# Substitutions in a minibinder against UbiT

The target was the ubiquinone anaerobic biosynthesis accessory factor UbiT from Balneatrix alpica.

Target sequence: MFKALFRSSLNNLIRQGDRLTPFPCKRLIVEKALRHTLQQALEYGDLDFMQGRYLGIAVEEIELRLVLSLVNSSKGSRLCLCLREEADAWIKGSPVAFIKMVTRQEDPDTLFFQRKLVIEGDTELGLAVKNMLDSLDTPAWPAPVQQGLALGERLYSEGLSPSVVP

Starting binder sequence: SLERLKEYYRGWSRILRTAERFAEAFKKMGDEPLSRFFRAAVRALRRLLKDLRRMIEAAEAAEEQQ

Predicted structure:
């Protein structure tokens, strides 16, 4: 009960922060994270399947929804956050599932097979994204970010357990 | 606009109060990593609110000169 109330309050805090963050600021933050994660794919052009398509990411429980598109410029291609509510395909999962993927604790293939991440909508687009993610080398996150992801995983795992492993 | 600035100030103030409660709760639980994380969030939020207050005061002063 106490843990459920805390988690509900944390979810509300995250949702309000998302609502109160101006879109330009949110775009800068998301695009920086995408560049860090997808640097290899961008260099090799492995994102061409995104041309003319919109990919949604939905983080369940905290109700965070992001819609991404590929933008081409003279400086190259990148994924950008869009001010949209609809997407051609959605990748959905819990906060823990996404954290485990981006910290390389579990392969994307395993997470999708176990249905901890699911694809809805345009299956061809979703499969292409899954295959691209499976081929990525995990980039090292800066220490503050890695620490924040680890704390987020602790908060959204079942139970707030002591830091001591049994 | 001034009204939007005041709305942001009120919204972020509520978030600050929640972050303060989390920092204290984890301190009482002896979870120093999480307590430290939320204390850092509190410091950042206090700076944001200070900046927002300054912007609101400047906007109010400009309206008084109209």
């Amino acid at each position: 009960m106490f843990k459920a109330l805390f988690r509900s309050s944390l979810n509300n805090l995250i949702r309000q922060g998302d609502r109160l963050t101006p879109f330009p600021c949110k775009r800068l933050i998301v695009e920086k994270a995408l560049r860090h994660t997808l640097q290899q794919a961008l260099e090799y052009g492995d994102l061409d399947f995104m041309q003319g398509r919109y990919l949604g990411i939905a983080v369940e429980e905290i109700e965070l929804r992001l819609v991404l598109s590929l933008v081409n410029s003279s400086k190259g291609s990148r994924l950008c956050l869009c001010l949209r509510e609809e997407a051609d395909a959605w990748i959905k999962g819990s906060p823990v599932a996404f954290i485990k993927m981006v910290t390389r604790q579990e392969d994307p293939d395993t997470l999708f097979f176990q249905r901890k991440l699911v694809i809805e909508g345009d299956t061809e687009l979703g499969l292409a994204v899954k295959n691209m993610l499976d081929s990525l080398d995990t980039p090292a996150w800066p220490a503050p970010v890695q620490q924040g992801l680890a704390l987020g995983e602790r908060l959204y795992s079942e139970g707030l357990s002591p830091s001591v492993v049994p | 606009s001034l009204e939007r600035l005041k709305e942001y100030y009120r919204g972020w103030s509520r978030i600050l109060r929640t972050a303060e409660r989390f920092a204290e709760a984890f301190k009482k639980m002896g979870d120093e990593p999480l307590s430290r994380f939320f204390r850092a969030a509190v410091r950042a939020l206090r700076r944001l609110l200070k900046d927002l207050r300054r912007m609101i005061e400047a906007a109010e002063a400009a309206e008084e000169q109209q």

All structures and binding outcomes described here are predictions drawn from a computed model of the interface, and none was measured.

## Thr18Val

Thr18, in the binder's first helix, rested against the target's Leu13. Replacing it with valine was predicted to weaken binding relative to the starting design. The candidate could not be placed reliably on the target, so its contacts were unknown. Valine has nearly the shape of threonine, with a methyl in place of the hydroxyl, which suggests that the polar group mattered.

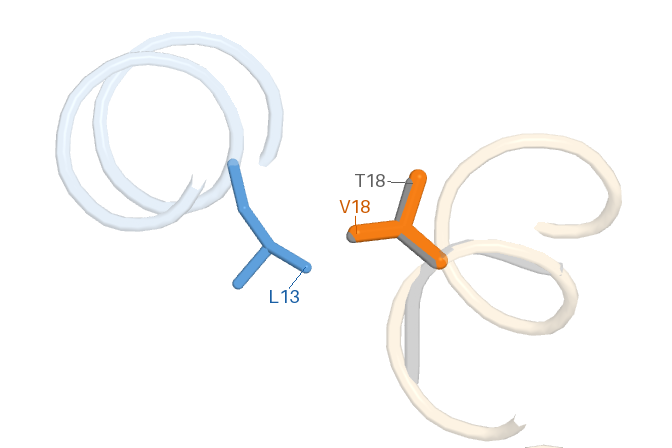
Thr18Val is shown beside the target's Leu13, with the old side chain in gray, the new one in orange and the target residue in blue. In every panel, a dashed line is a polar contact in that particular model; some don't hold up in repeat predictions, and the text doesn't count them.

## Ile15Glu and Thr18Ile

This candidate changed two residues of the first helix: Ile15, which touched the target's Leu13 and Gln16, and Thr18, which shared Leu13. Predicted affinity decreased, and no dependable bound structure emerged. A charged glutamate beside a leucine may have been costly, but the effects of the two substitutions could not be separated.

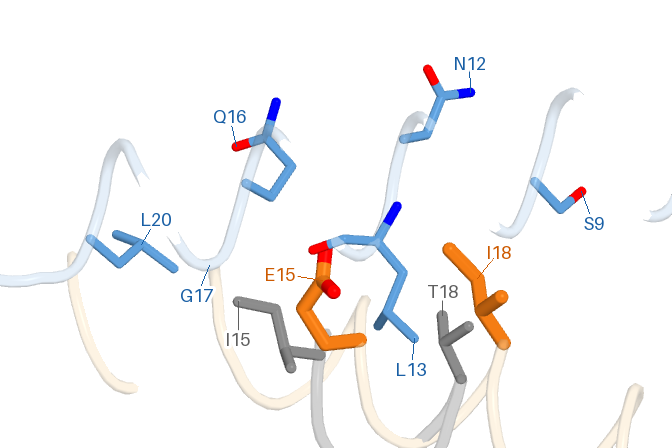
Ile15Glu and Thr18Ile are shown with target residues including Leu13, Gln16 and Leu20.

## Thr18Ala and Leu34Arg

Alanine replaced Thr18 next to the target's Leu13, while arginine replaced Leu34, a second-helix residue lying against the target's Leu151 and Leu155. The pair was predicted to weaken binding, and the binder's position became uncertain. Either the smaller side chain at 18 or the charge facing two leucines at 34 could have been responsible.

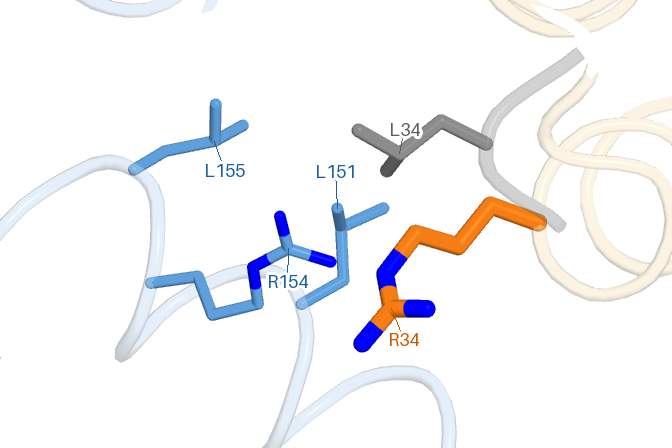
Leu34Arg is shown with the target's Leu151, Arg154 and Leu155.

## Phe38Glu

Phe38, in the binder's second helix, only grazed the target's Leu10. With glutamate there, predicted affinity decreased, and the model gave no trustworthy arrangement of the complex. So slight a contact hardly explained the result. The ring may also have supported the binder's own hydrophobic core, where a carboxylate would fit poorly.

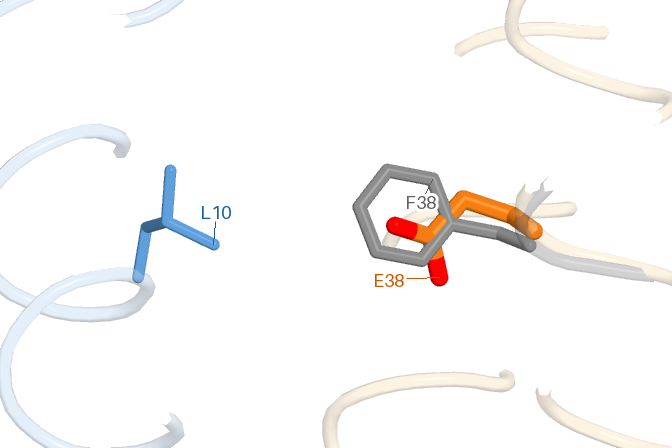
Phe38Glu is laid onto the earlier design's pose, near the target's Leu10.

## Asp31Glu

Asp31, in the loop between the binder's helices, formed a salt bridge with the target's Arg154. Lengthening it to glutamate was predicted to weaken binding. The complex was too uncertain to show whether the bridge survived. Since the charge was unchanged, aspartate's shorter reach or its fit within the loop probably mattered.

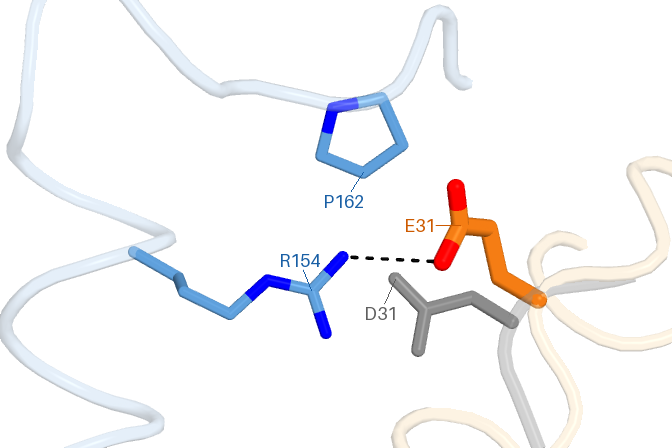
Asp31Glu is shown with the target's Arg154 and Pro162.

## Asp31Met

Methionine was next to replace Asp31, the binder's partner for the target's Arg154. Predicted affinity decreased, and no contacts could be assigned with confidence. An uncharged, largely nonpolar side chain cannot form a salt bridge, which was a likely part of the cost.

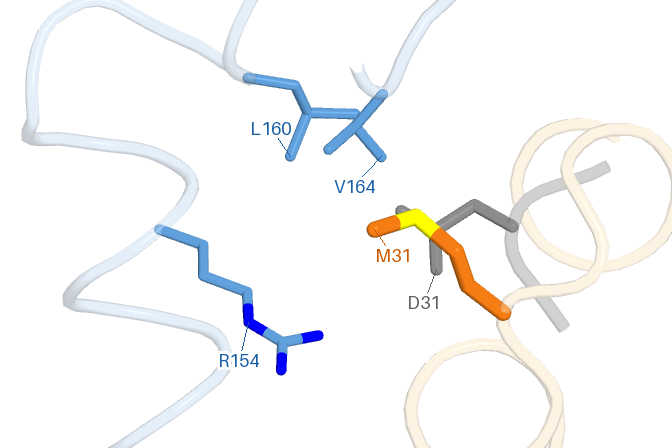
Asp31Met is shown with the target's Arg154, Leu160 and Val164.

## Phe22Ala

The ring of Phe22 projected from the binder's first helix to meet the target's Phe6, Ser9, Leu10 and Leu13. Cutting it back to alanine was predicted to weaken binding, and the candidate had no well-defined position on the target. A methyl group presumably left most of this largely hydrophobic patch uncovered.

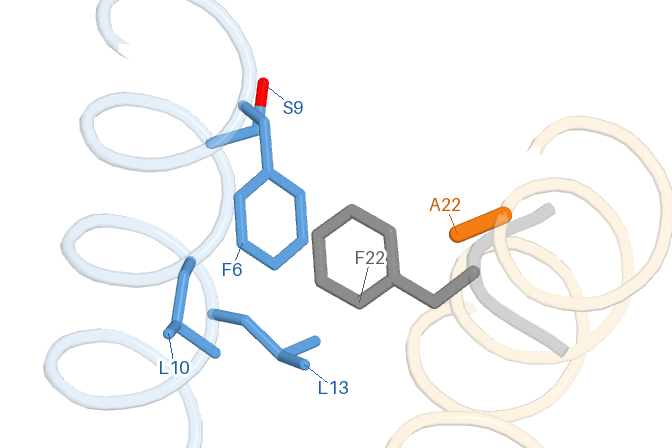
Phe22Ala is shown among the target's Phe6, Ser9, Leu10 and Leu13.

## Asp31Gln

This candidate put glutamine in place of the loop aspartate that paired with the target's Arg154. Predicted affinity decreased, leaving the starting sequence as the best design so far. The bound geometry was again unresolved. Taken with glutamate and methionine, the result suggested that neither polarity nor charge alone could stand in for a short acidic side chain.

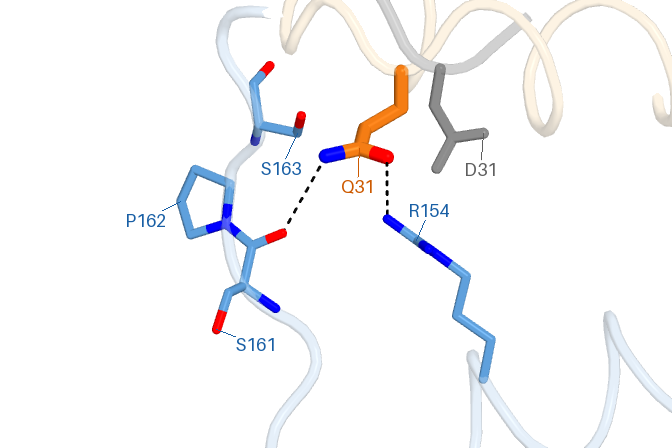
Asp31Gln is shown with the target's Arg154, Ser161, Pro162 and Ser163.

## Ala25Met

Ala25, in the binder's first helix, had no lasting contact with the target. Substituting methionine was predicted to strengthen binding, and this candidate became the best design so far.

Met25 reached the target's Phe2 and Phe6. Elsewhere, the binder's Ile15 picked up the target's Leu20, and its Phe26 picked up the target's Leu160. Methionine is long and flexible and packs well against aromatic rings, so it probably filled a space that alanine could not span.

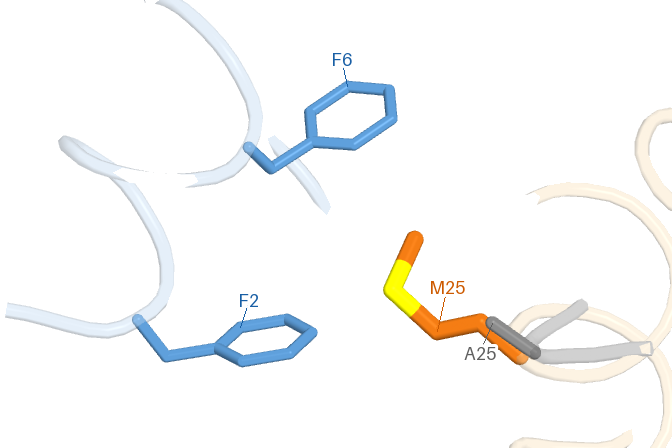
Ala25Met is shown with the target's Phe2 and Phe6.

## Phe37Leu

With Met25 in place, leucine replaced Phe37, which lay in the second helix against the target's Leu151. Predicted affinity increased greatly, and the substitution was carried forward.

Leu37 kept the contact with Leu151, while the neighboring binder residue Phe38 gained one with the target's Leu155. The smaller side chain may have let the second helix settle more snugly against both target leucines. On that reading, the benefit came partly from making room for a neighbor.

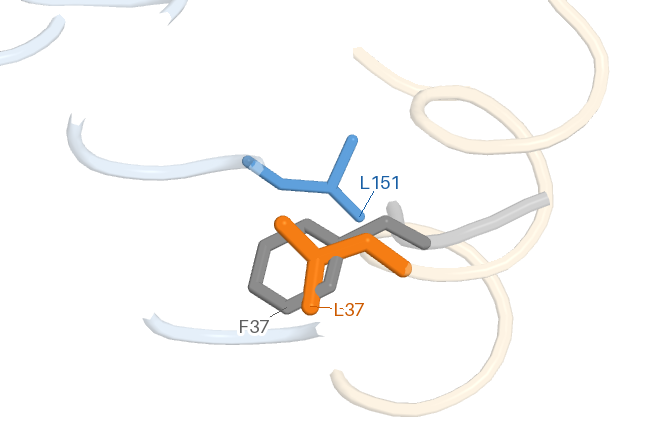
Phe37Leu is shown against the target's Leu151.

## Asp31Leu and Pro33Ile

In the binder carrying Met25 and Leu37, Asp31 paired with the target's Arg154, and Pro33, early in the second helix, touched the target's Leu151. Changing them to leucine and isoleucine, respectively, was predicted to weaken binding severely. No reliable complex was obtained. Losing the acid fitted the earlier results at position 31, although removing a proline that may help start the helix could also have contributed.

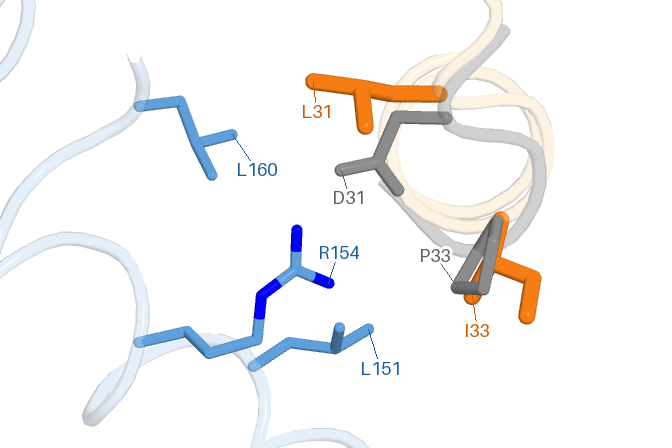
Asp31Leu and Pro33Ile are laid onto the earlier design's pose, with the target's Leu151, Arg154 and Leu160.

## Asp31Glu alongside Met25 and Leu37

Glutamate was tried again in place of the aspartate bridging to the target's Arg154, now in the binder with Met25 and Leu37. Predicted affinity decreased sharply.

This time the contacts could be read: Glu31 kept the salt bridge, but the binder's Leu34 lost its packing against Arg154. The extra methylene may have held the arginine away from that leucine. Keeping a charge pair evidently did not guarantee keeping the packing around it.

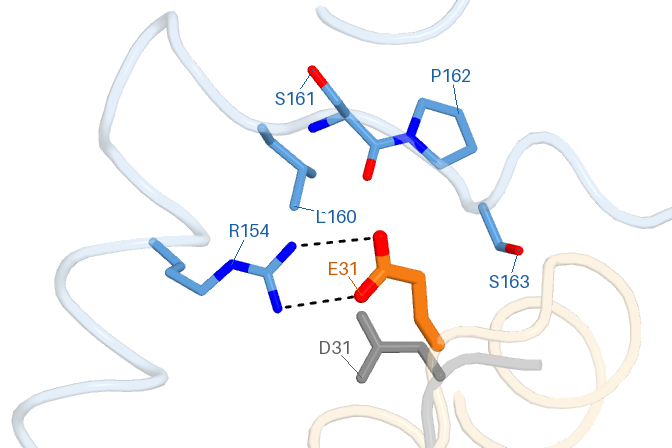
Asp31Glu is shown with the target's Arg154 and the stretch from Leu160 to Ser163.

## Glu57Pro

Glu57, far along the binder's second helix, made no persistent contact with the target. Proline at this position left predicted affinity about the same and was not kept. Pro57 likewise stayed clear of the target. Proline usually disturbs a helix, but any disturbance here was probably too remote to affect the interface.

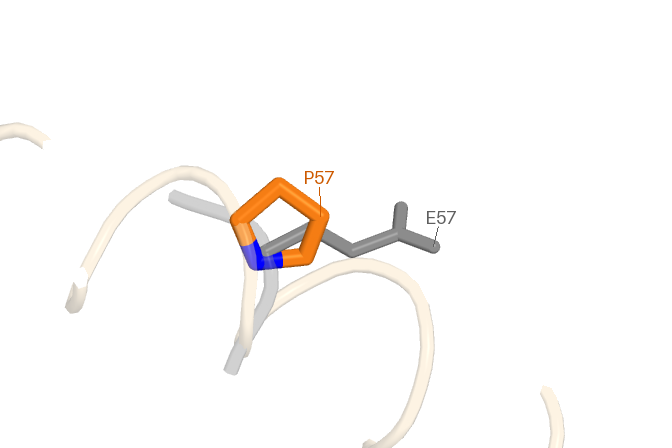
Glu57Pro is shown with no target residue close enough to be drawn.

## Thr18Leu

Leucine replaced the binder's Thr18 at its contact with the target's Leu13. A large decrease in predicted affinity followed, and the model could not settle on a bound arrangement. Pairing two leucines is chemically reasonable, so the known contact did not explain the loss. Every replacement tried at 18 had removed the hydroxyl, hinting at a role for it, though only valine and leucine were tested alone.

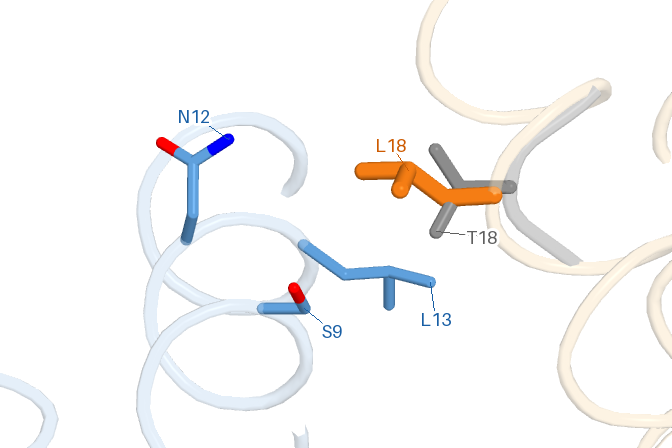
Thr18Leu is shown with the target's Ser9, Asn12 and Leu13.

## Ala19Val and Phe22Tyr

Two first-helix residues changed together: Ala19, which had no regular target contact, and Phe22, which sat against the target's Phe6, Ser9, Leu10 and Leu13. The combination was predicted to strengthen binding, and both substitutions joined Met25 and Leu37 in the best design so far.

Tyr22 preserved the ring's packing and added hydrogen bonds to the target's backbone at Ser9 and Leu10 and to the Ser9 side chain. Val19 just brushed the target's Leu13. The new hydrogen bonds offered a plausible explanation, but neither substitution was tested alone, so the gain belonged to the pair.

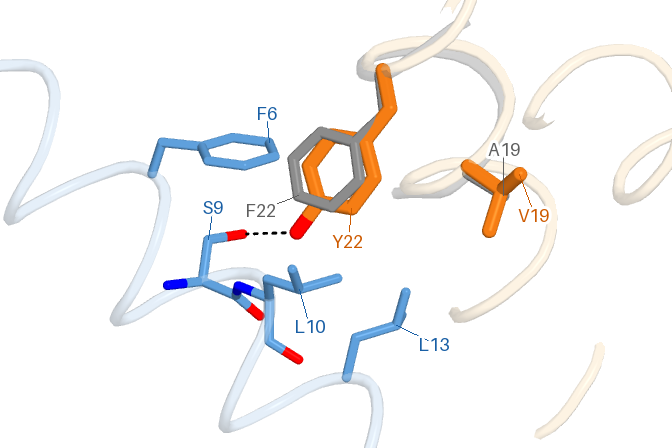
Ala19Val and Phe22Tyr are shown with the target's Phe6, Ser9, Leu10 and Leu13.

## Arg17Gly and Met29Gln

In the first helix, glycine replaced Arg17, which had no stable partner on the target, and glutamine replaced Met29, which touched the target's Phe2. Predicted affinity was essentially unchanged, and neither substitution was retained. Gly17 found no partner either, while Gln29 made only glancing contact with the target's Phe2 and Pro162. The packing at 29 probably counted for little, unless the two changes offset each other.

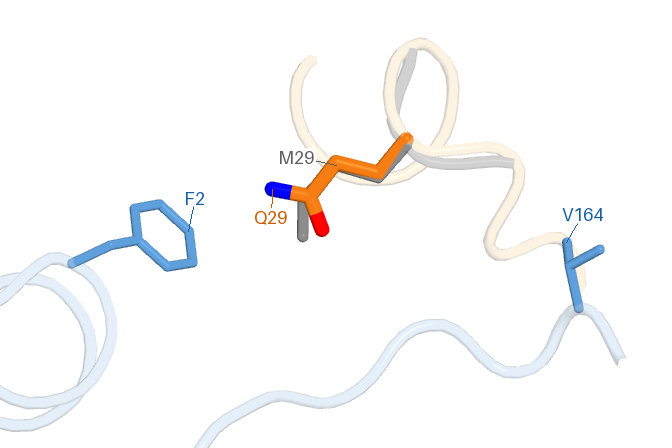
Met29Gln is shown with the target's Phe2 and Val164.

## Tyr22Ser

The binder's Tyr22 covered the target's Phe6, Ser9, Leu10 and Leu13 and hydrogen-bonded to Ser9 and Leu10. Serine in its place was predicted to weaken binding greatly, with no credible placement of the binder. Serine retains a hydroxyl but lacks the ring that supplies both packing surface and reach. As with alanine earlier, a small side chain seemed unable to fill this site.

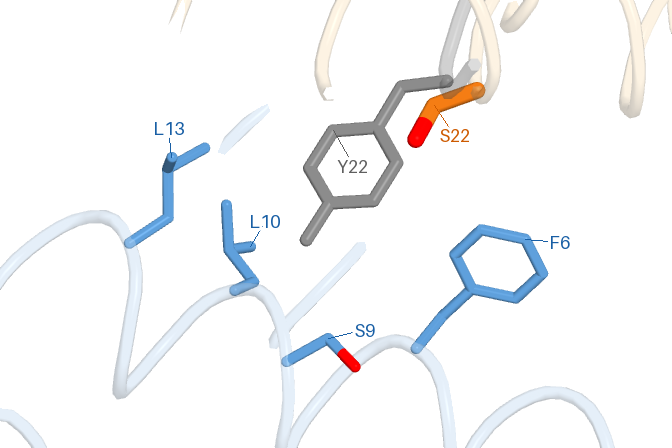
Tyr22Ser is shown among the target's Phe6, Ser9, Leu10 and Leu13.

## Trp12Asn and Pro33Tyr

Trp12, in the binder's first helix, lay over the target's Gly17 and Leu20 and hydrogen-bonded to the Leu20 backbone, while Pro33 touched the target's Leu151. With asparagine at 12 and tyrosine at 33, predicted affinity decreased steeply, and the pair was set aside. The new contacts could not be established. Losing the broad indole ring, crowding the start of the second helix, or both might account for the result.

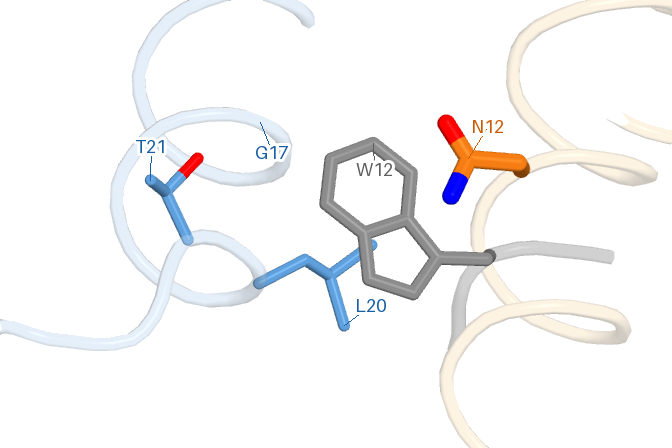
Trp12Asn is shown with the target's Gly17, Leu20 and Thr21.

## The final design: Ala19Val, Phe22Tyr, Ala25Met and Phe37Leu

The best design overall carried these four substitutions, which together increased predicted affinity greatly over the start. Its interface was modeled with confidence.

Final binder sequence: SLERLKEYYRGWSRILRTVERYAEMFKKMGDEPLSRLFRAAVRALRRLLKDLRRMIEAAEAAEEQQ

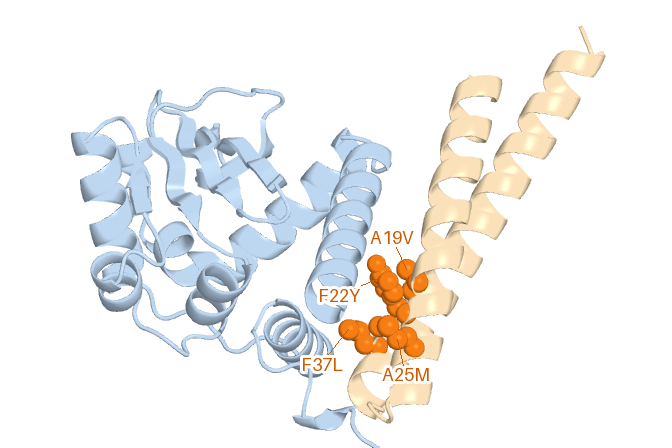
The whole final complex is shown with the target in pale blue, the binder in pale orange and the side chains that differ from the start as orange spheres.

## What the predictions favored against UbiT

The predictions favored a mostly hydrophobic face with a few precisely placed polar groups. On the binder's first helix, position 22 needed an aromatic ring against the target's Phe6, Ser9, Leu10 and Leu13, and hydrogen-bonding tyrosine, accompanied by Val19, did best. Methionine was preferred to alanine at 25, where it reached the target's Phe2 and Phe6. Ile15 and Thr18 covered the target's Leu13, while Tyr8 and Trp12 met its Leu20. The case for large nonpolar residues at 12 and 15 rested on paired substitutions, and Tyr8 was never varied. Nor was the binder's Arg14, which sat near the like charge of the target's Arg19.

On the second helix, the favored surface was nonpolar, with Pro33, Leu34, Leu37 and Phe38 spread over the target's Leu151 and Leu155. Leucine suited position 37 far better than phenylalanine. In the connecting loop, aspartate at 31 was preferred to every alternative tried opposite the target's Arg154, including glutamate.

The predictions argued against small residues at binder position 22, nonpolar replacements for Thr18, and a longer or uncharged residue at 31. They also disfavored introducing charge at 38 and, less certainly, at 15 and 34. The substitutions tried at 17, 29 and 57 were tolerated but brought no predicted gain in binding.